# Shaping a nanobody against a MerR-type helix-turn-helix protein

The nanobody studied here covers a largely helical surface of a bacterial HTH MerR-type domain-containing protein. Leucine, cysteine and aromatic side chains form a nonpolar patch on this surface, accompanied by acidic residues and arginine. Every effect on binding described here, like every structure, is a computed prediction and not a measurement.

Target sequence: MTIKEVSERYGISQDTLRYYEKAGLIPEVTRTAGGIRDYQPDDLGWLELALCMRSAGLPVNGIVEYRRLFQQGESTIPQRLKLLTDQREELLGMKQQIEQTLERLNYKISVYERAVKTGILSWDEQEKCSGDDNS

Starting nanobody: QVQLQESGGGLVQPGGSLRLSCAASGSISSLLYMGWYRQAPGKQREQVATIYFLGFTEYADSVKGRFTISRDNAKNTVYLQMNSLKPEDTAVYYCNAVSPGGGGRTENSWGQGTQVTVSS

Predicted structure:
Amino acid sequence: MTIKEVSERYGISQDTLRYYEKAGLIPEVTRTAGGIRDYQPDDLGWLELALCMRSAGLPVNGIVEYRRLFQQGESTIPQRLKLLTDQREELLGMKQQIEQTLERLNYKISVYERAVKTGILSWDEQEKCSGDDNS
Amino acid sequence: QVQLQESGGGLVQPGGSLRLSCAASGSISSLLYMGWYRQAPGKQREQVATIYFLGFTEYADSVKGRFTISRDNAKNTVYLQMNSLKPEDTAVYYCNAVSPGGGGRTENSWGQGTQVTVSS
């Protein structure tokens, strides 16, 4: 398969495919005698492994390490698990930050919804950046 | 080492169906992909169907729409459902599994082959 065909099949840009090879997410892709990339089943197998890890949110260096461990066989299953659980914890932290940001935004929206009706926005309500208030 | 055990071959009339199975065992935790190849007498071995790590599939043009490759991960087994069989599909069908080798290379494992014969 040409790089264009692979790009269309997986929905990733040709530049990203070249980068995956350069950065080591996949091994060097098979070339024709003229030096043109000709993805063979082995190349596609490696690419699909990298895409699976990318879809799980692993950063580039995590995918390179996952590939290194994968190549070593069953003895590295515990280390592969740790890569995945570490990424899960990072994603959970990001989710919590997004949820907290949404709470602050929703408060601001509610204040402005009232102000649209009344024509009045208080200085204290405009200045608050958290749900930290005196009840 | 990956070890492959094939089953399901046989004699069938044109338009009939067969289901081939290939059970993988051994060092299967690092398989990149599995598939089916076939070889008719006097011809080169050709790819029939491949199933990749994420479940994407590939088929030879001659079998598209008639053959379906699938996988049961719990049983480490790959299947080839062959429908609308033609005399041209007569061949020995081989299961293939590909795993990493040293230095970024790959290693192929092959089954013993199962004969599929399509004749009236």
């Amino acid at each position: 398969m040409t790089i264009k065909e692979v790009s269309e099949r997986y929905g990733i840009s040709q530049d990203t495919l070249r980068y995956y090879e350069k950065a080591g997410l996949i091994p060097e892709v098979t070339r024709t005698a003229g030096g043109i990339r000709d993805y063979q089943p082995d190349d596609l197998g490696w690419l699909e492994l990298a895409l699976c890890m990318r879809s799980a949110g692993l950063p580039v260096n995590g995918i390179v390490e996952y590939r290194r461990l994968f190549q070593q066989g069953e003895s590295t299953i515990p280390q592969r698990l740790k890569l995945l659980t570490d990424q899960r914890e990072e994603l959970l932290g990001m989710k919590q930050q997004i949820e907290q940001t949404l709470e602050r935004l929703n408060y601001k929206i509610s204040v402005y919804e009232r102000a649209v009706k009344t024509g009045i926005l208080s200085w204290d309500e405009q200045e608050k950046c958290s749900g930290d208030d005196n009840s | 080492q990956v070890q492959l055990q094939e089953s399901g071959g046989g004699l069938v009339q044109p338009g009939g169906s067969l289901r081939l199975s290939c059970a993988a065992s051994g060092s299967i935790s690092s398989l990149l992909y599995m598939g089916w190849y076939r070889q008719a007498p006097g011809k080169q071995r050709e790819q029939v169907a491949t199933i990749y790590f994420l479940g994407f599939t590939e088929y030879a043009d001659s079998v598209k729409g008639r053959f379906t490759i699938s996988r049961d991960n719990a049983k480490n087994t790959v299947y080839l459902q062959m429908n609308s069989l033609k005399p041209e599909d007569t061949a020995v069908y081989y299961c293939n599994a590909v795993s990493p080798g040293g230095g970024g290379r790959t290693e192929n494992s092959w089954g013993q082959g199962t004969q599929v014969t399509v004749s009236s």

Residues are numbered sequentially along each chain, not by an antibody scheme. All changes are in the nanobody, and target residues are identified as such. Each variant is compared with the parent sequence, the best design up to that point.

## 1. Positions 27 and 32

Ser27→Asp with Leu32→Pro is strongly disfavored by the calculation. In CDR1, Leu32 rests against target Gly45, Trp46 and Phe70, while Ser27 only grazes target Glu74. The variant cannot be placed reliably on the target, perhaps because proline removes nonpolar surface and constrains the loop.

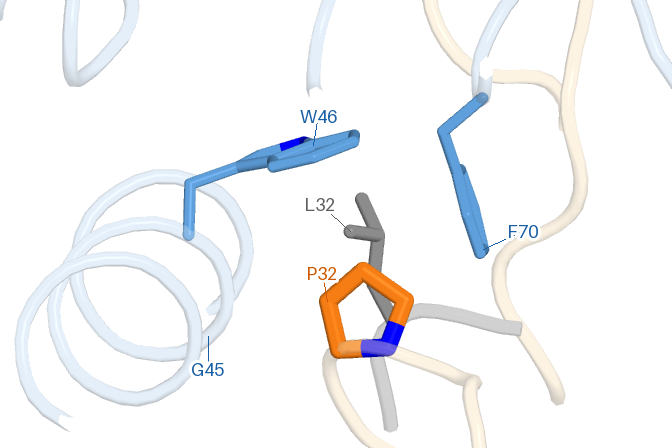
Leu32→Pro, with the old side chain in gray, the new one in orange, and target Gly45, Trp46 and Phe70 in blue. In every panel, a dashed line is a polar contact in that particular model; only those that persist from model to model count as bonds in the text.

## 2. Positions 54, 98 and 104

With Leu54→Ile, Val98→Phe and Gly104→Leu, computed binding goes down sharply. Leu54 in CDR2 fits against target Glu48, Leu51 and Cys52, whereas the two CDR3 residues hardly reach the target. No dependable complex emerges, and either altered branching or added bulk could be responsible.

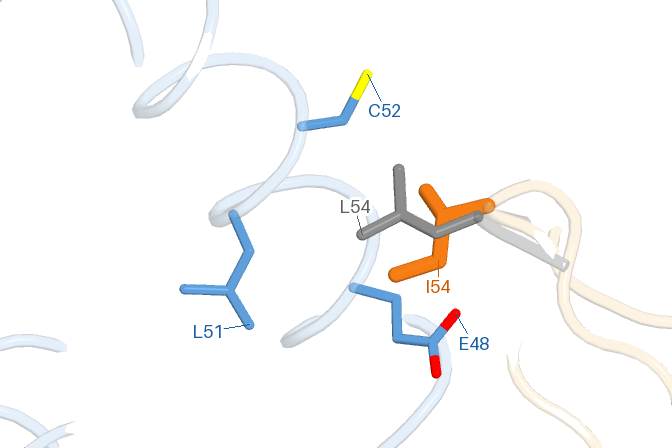
Leu54→Ile, overlaid on the parent pose beside target Glu48, Leu51 and Cys52.

## 3. Positions 30, 33 and 98

Combining Ser30→Asp, Tyr33→Phe and Val98→Leu is predicted to impair binding severely. Ser30 hydrogen-bonds to the backbone of target Phe70, and Tyr33 to target Asp42. Both hydroxyl donors disappear, which may explain why the variant's position becomes uncertain.

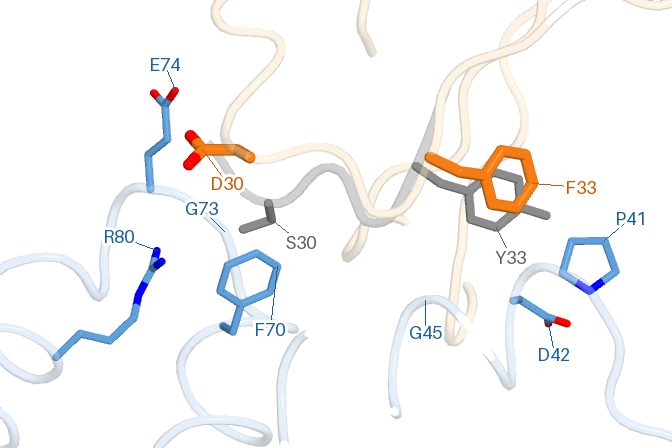
Tyr33→Phe and Ser30→Asp, with target residues including Asp42, Phe70 and Glu74.

## 4. Positions 54 and 104

Leu54→Arg with Gly104→Asp comes out far behind in the prediction. Although target Glu48 offers arginine an opposite charge, no convincing binding mode is found. Target Leu51 and Cys52 plausibly need a nonpolar partner, though the aspartate may share the blame.

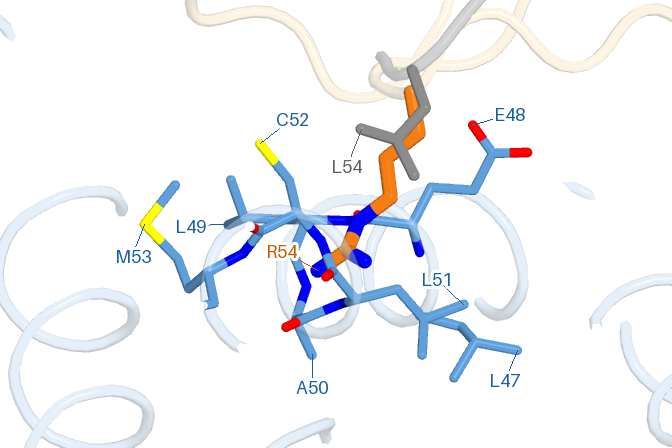
Leu54→Arg, superimposed on the parent pose near target Glu48, Leu51 and Cys52.

## 5. Position 100

Pro100→Ala is predicted to improve binding. Alanine keeps the CDR3 contacts with target Trp46, Phe70 and Gln71, while in CDR1 the Ile28 backbone and Ser29 gain hydrogen bonds to target Glu74. Removing the rigid ring may let the neighboring loop settle closer. This variant becomes the parent sequence.

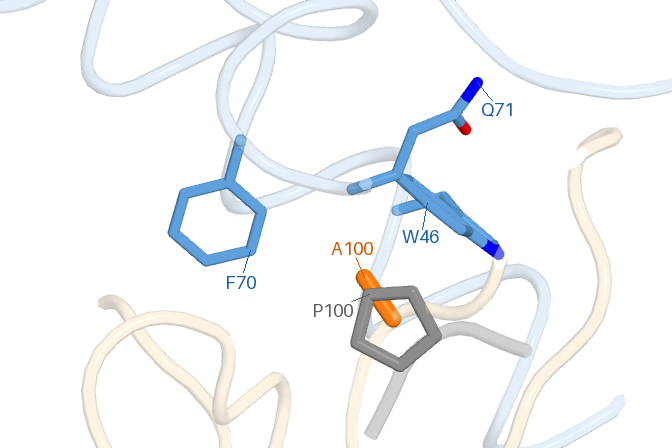
Pro100→Ala against target Trp46, Phe70 and Gln71.

## 6. Position 98

Val98→Ser is predicted to be very harmful. Serine forms a hydrogen bond to target Asp42, which valine only skims, but Ser29 loses its bonds to target Glu74 and Leu32 leaves target Leu49. Valine probably supports the shape of the loops, a role that one new bond does not replace.

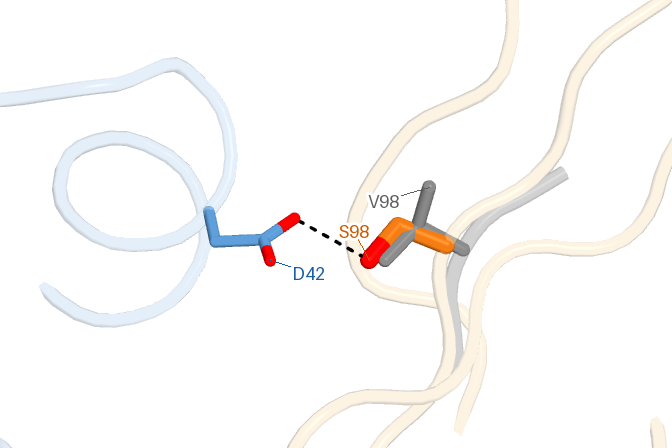
Val98→Ser beside target Asp42.

## 7. Positions 56 and 105

The calculation disfavors Phe56→Met with Arg105→Tyr. Methionine retains the ring's contacts with target Arg9 and Tyr10 and also reaches target Glu48, while position 105 stays at the fringe of target Trp46. These contacts do not explain the decline.

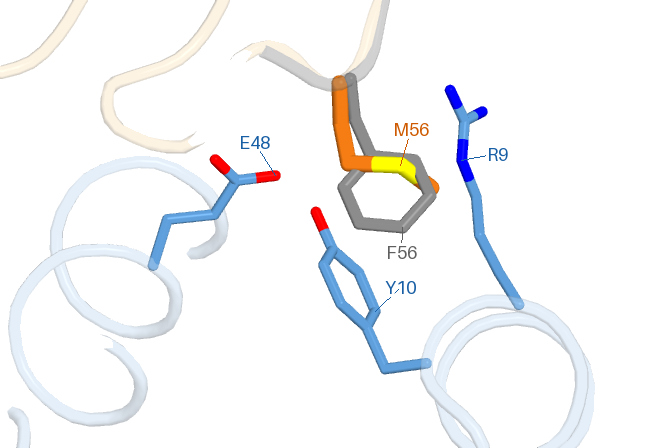
Phe56→Met with target Arg9, Tyr10 and Glu48.

## 8. Positions 53 and 100

With Phe53→Tyr and Ala100→Gly, computed binding goes up. Tyrosine covers target Glu48, Leu49 and Cys52 as phenylalanine does, and glycine gives up most of alanine's packing. New hydrogen bonds join Ser30 to target Arg80 and the Gly103 backbone to that of target Gln71, possibly through greater loop freedom. Both changes are carried forward, their separate contributions unresolved.

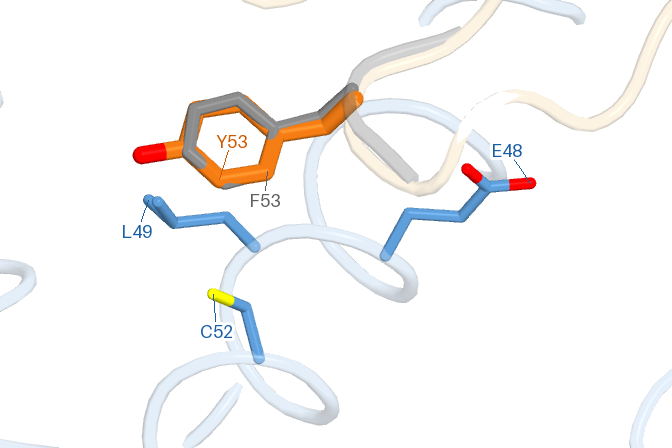
Phe53→Tyr over target Glu48, Leu49 and Cys52.

## 9. Positions 100 and 102

Gly100→Pro with Gly102→Arg comes out behind in the prediction. Proline restores packing against target Trp46, Phe70 and Gln71, and arginine makes little contact, but Ile28 and Ser29 lose their hydrogen bonds to target Glu74. This mirrors variant 5, suggesting that proline here hinders CDR1.

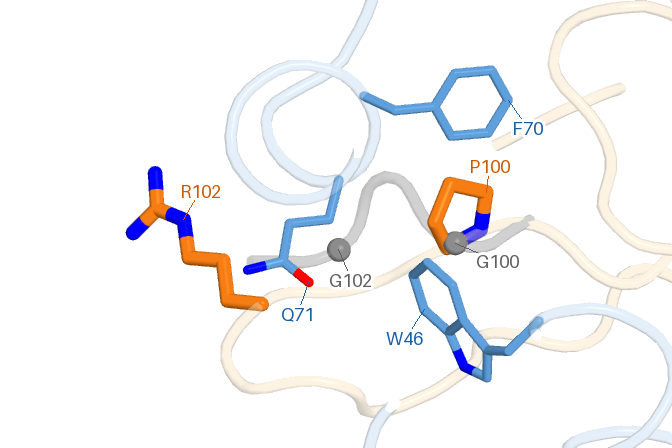
Gly100→Pro and Gly102→Arg near target Trp46, Phe70 and Gln71.

## 10. Positions 53, 58 and 100

The calculation favors Tyr53→Met, Glu58→Asp and Gly100→Ala together. Methionine preserves tyrosine's contacts, so a ring appears unnecessary, and the shorter Asp58 still forms a salt bridge with target Arg9. Alanine again meets target Trp46, Phe70 and Gln71, perhaps offsetting the backbone hydrogen bonds lost at Ser29 and Gly103. All three changes enter the parent sequence.

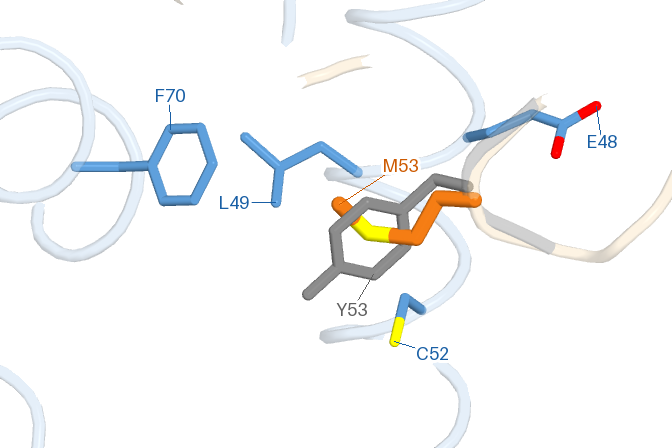
Tyr53→Met among target Glu48, Leu49, Cys52 and Phe70.

## 11. Positions 54, 102 and 104

Leu54→His, Gly102→Asn and Gly104→Tyr are jointly predicted to be very harmful, and the variant has no trustworthy orientation. Polar histidine may suit target Leu51 and Cys52 poorly, and replacing two glycines could also restrict CDR3.

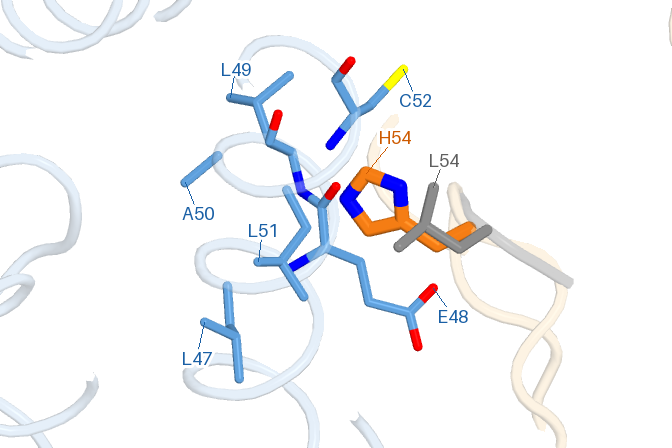
Leu54→His, overlaid on the parent pose near target Glu48, Leu51 and Cys52.

## 12. Position 33

Computed binding goes down steeply with Tyr33→Gly. Tyrosine lies against target Pro41 and Asp42 and hydrogen-bonds to the latter, whereas glycine makes no lasting contact. As the only change, it shows how much the modelled interface depends on this residue.

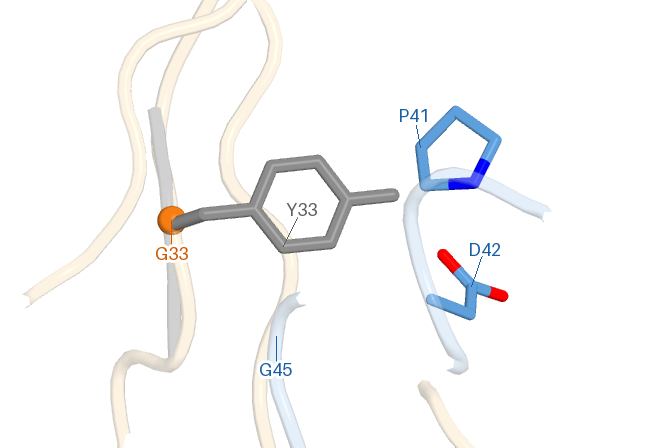
Tyr33→Gly beside target Pro41, Asp42 and Gly45.

## 13. Positions 29, 30 and 53

The variant carrying Ser29→Lys, Ser30→Leu and Met53→Thr is strongly disfavored by the calculation. Lysine abandons the hydrogen bonds of Ser29 to target Glu74 and Arg80. Leu30 adds nonpolar contact but loses the bond to the backbone of target Phe70, and Thr53 falls short of target Leu49. The serines' short hydrogen-bonding side chains seem hard to replace with bulk.

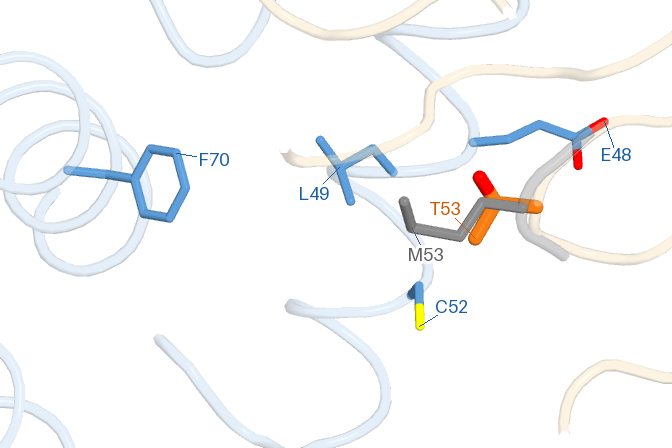
Met53→Thr with target Glu48, Leu49, Cys52 and Phe70.

## 14. Positions 29 and 32

Ser29→Glu with Leu32→Tyr is predicted to impair binding greatly. Glu29 brings a negative charge close to target Glu74, where repulsion is likely. Tyr32 loses leucine's contacts with target Gly45 and Leu49, and Ser30 detaches from target Phe70, consistent with a displaced CDR1.

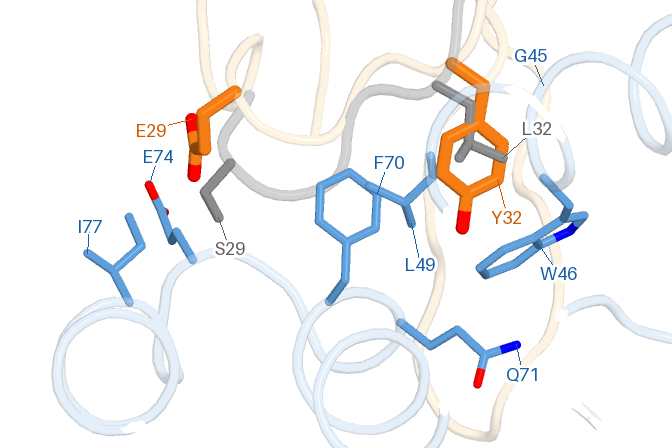
Leu32→Tyr and Ser29→Glu, with target residues including Trp46, Phe70 and Glu74.

## 15. Positions 26, 33 and 58

Together, Gly26→Ser, Tyr33→Phe and Asp58→Glu are predicted to be harmful. Position 26 is peripheral, and Glu58 keeps the salt bridge to target Arg9. Phe33 maintains ring packing but cannot hydrogen-bond to target Asp42, making the missing hydroxyl a plausible, though unisolated, cause.

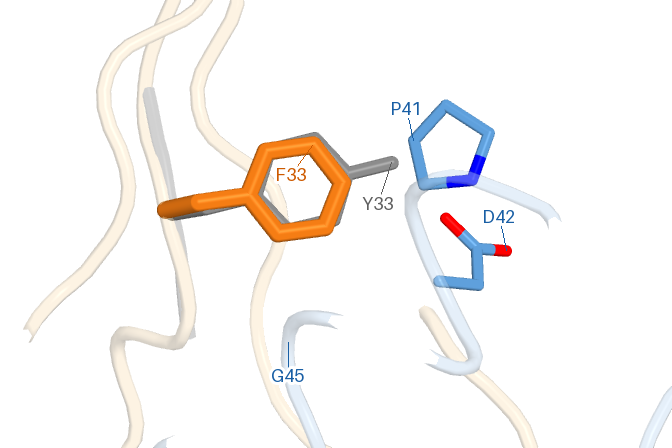
Tyr33→Phe against target Pro41, Asp42 and Gly45.

## 16. Positions 33, 54 and 102

The combination of Tyr33→Met, Leu54→Asn and Gly102→Tyr falls far behind in the prediction and yields no well-defined complex. Losing both the tyrosine at target Asp42 and the leucine at target Leu51 and Cys52 probably removes two anchors at once.

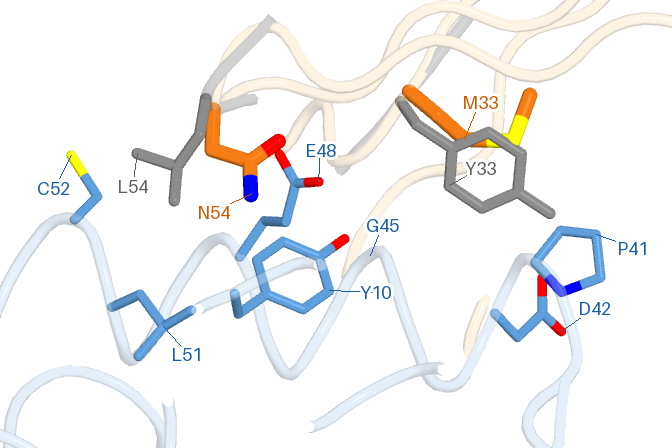
Leu54→Asn and Tyr33→Met, superimposed on the parent pose near target Asp42, Glu48 and Leu51.

## 17. Positions 54, 105 and 106

With Leu54→Tyr, Arg105→Trp and Thr106→Asn, computed binding drops heavily. Tyr54 retains leucine's partners, Asn106 hydrogen-bonds to target Asp42 and Trp46, and Trp105 finds no stable contact. However, Met53 loses its backbone bond to target Glu48 and its contact with target Cys52, so the larger ring may dislodge its neighbor.

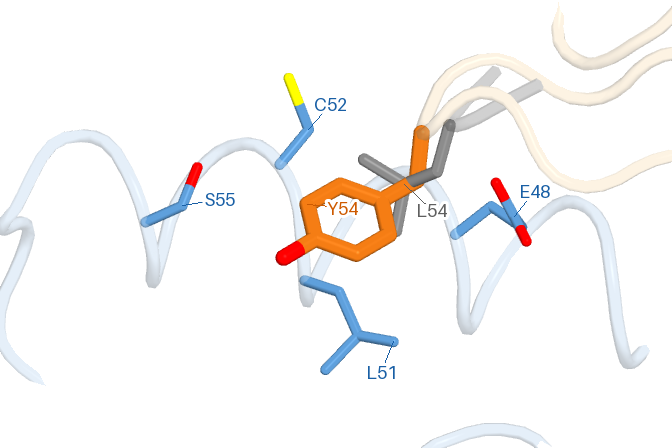
Leu54→Tyr beside target Glu48, Leu51, Cys52 and Ser55.

## 18. Positions 27, 32 and 52

The calculation strongly disfavors Ser27→Tyr, Leu32→Phe and Tyr52→Trp in combination. Trp52 keeps contact with target Pro41, Leu44 and Glu48 and extends to target Arg9. Yet Tyr27 engages nothing consistently, Phe32 misses target Phe70, and Ser29 and Ser30 lose hydrogen bonds to target Arg80 and Phe70, respectively. The added bulk may lift CDR1 away.

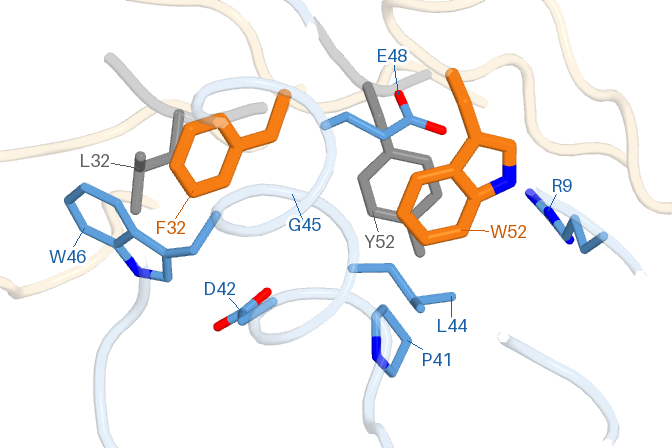
Tyr52→Trp and Leu32→Phe, with target residues including Arg9, Leu44 and Trp46.

## The resulting design and the target's preferences

The best design is variant 10, which differs from the start by Phe53→Met, Glu58→Asp and Pro100→Ala. It comes out far ahead of the start in the prediction, with a confidently modelled interface.

Final nanobody: QVQLQESGGGLVQPGGSLRLSCAASGSISSLLYMGWYRQAPGKQREQVATIYMLGFTDYADSVKGRFTISRDNAKNTVYLQMNSLKPEDTAVYYCNAVSAGGGGRTENSWGQGTQVTVSS

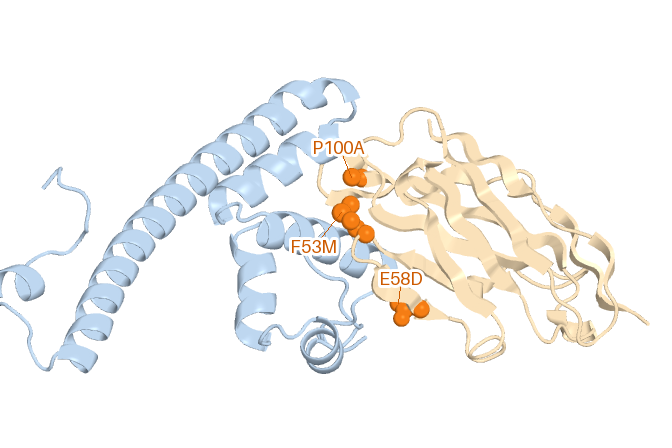
The final complex, with the target in pale blue, the nanobody in pale orange and side chains that differ from the start as orange spheres.

The predictions favor moderately sized nonpolar side chains at the center of the interface: Leu32 against target Trp46, Leu49 and Phe70, and Met53 and Leu54 around target Leu49, Leu51 and Cys52. Position 53 also accepts aromatic rings. Every variant replacing Leu32 or Leu54 fares much worse, although each carries other changes too.

Around this center, the favored design has hydroxyl side chains: Tyr33 and Thr106 at target Asp42, and Ser29 and Ser30 at the backbone of target Glu74 and Phe70. Tyr52 and Phe56 supply aromatic packing, and an acid at position 58 pairs with target Arg9. In CDR3, valine at 98 and alanine or glycine at 100 appear to help CDR1 stay in place.

The predictions argue against proline at 100, serine at 98, loss of the tyrosine at 33, and added bulk or charge in CDR1. On this surface, a new contact seems to count for little when it costs the hydrogen bonds that seat the loops.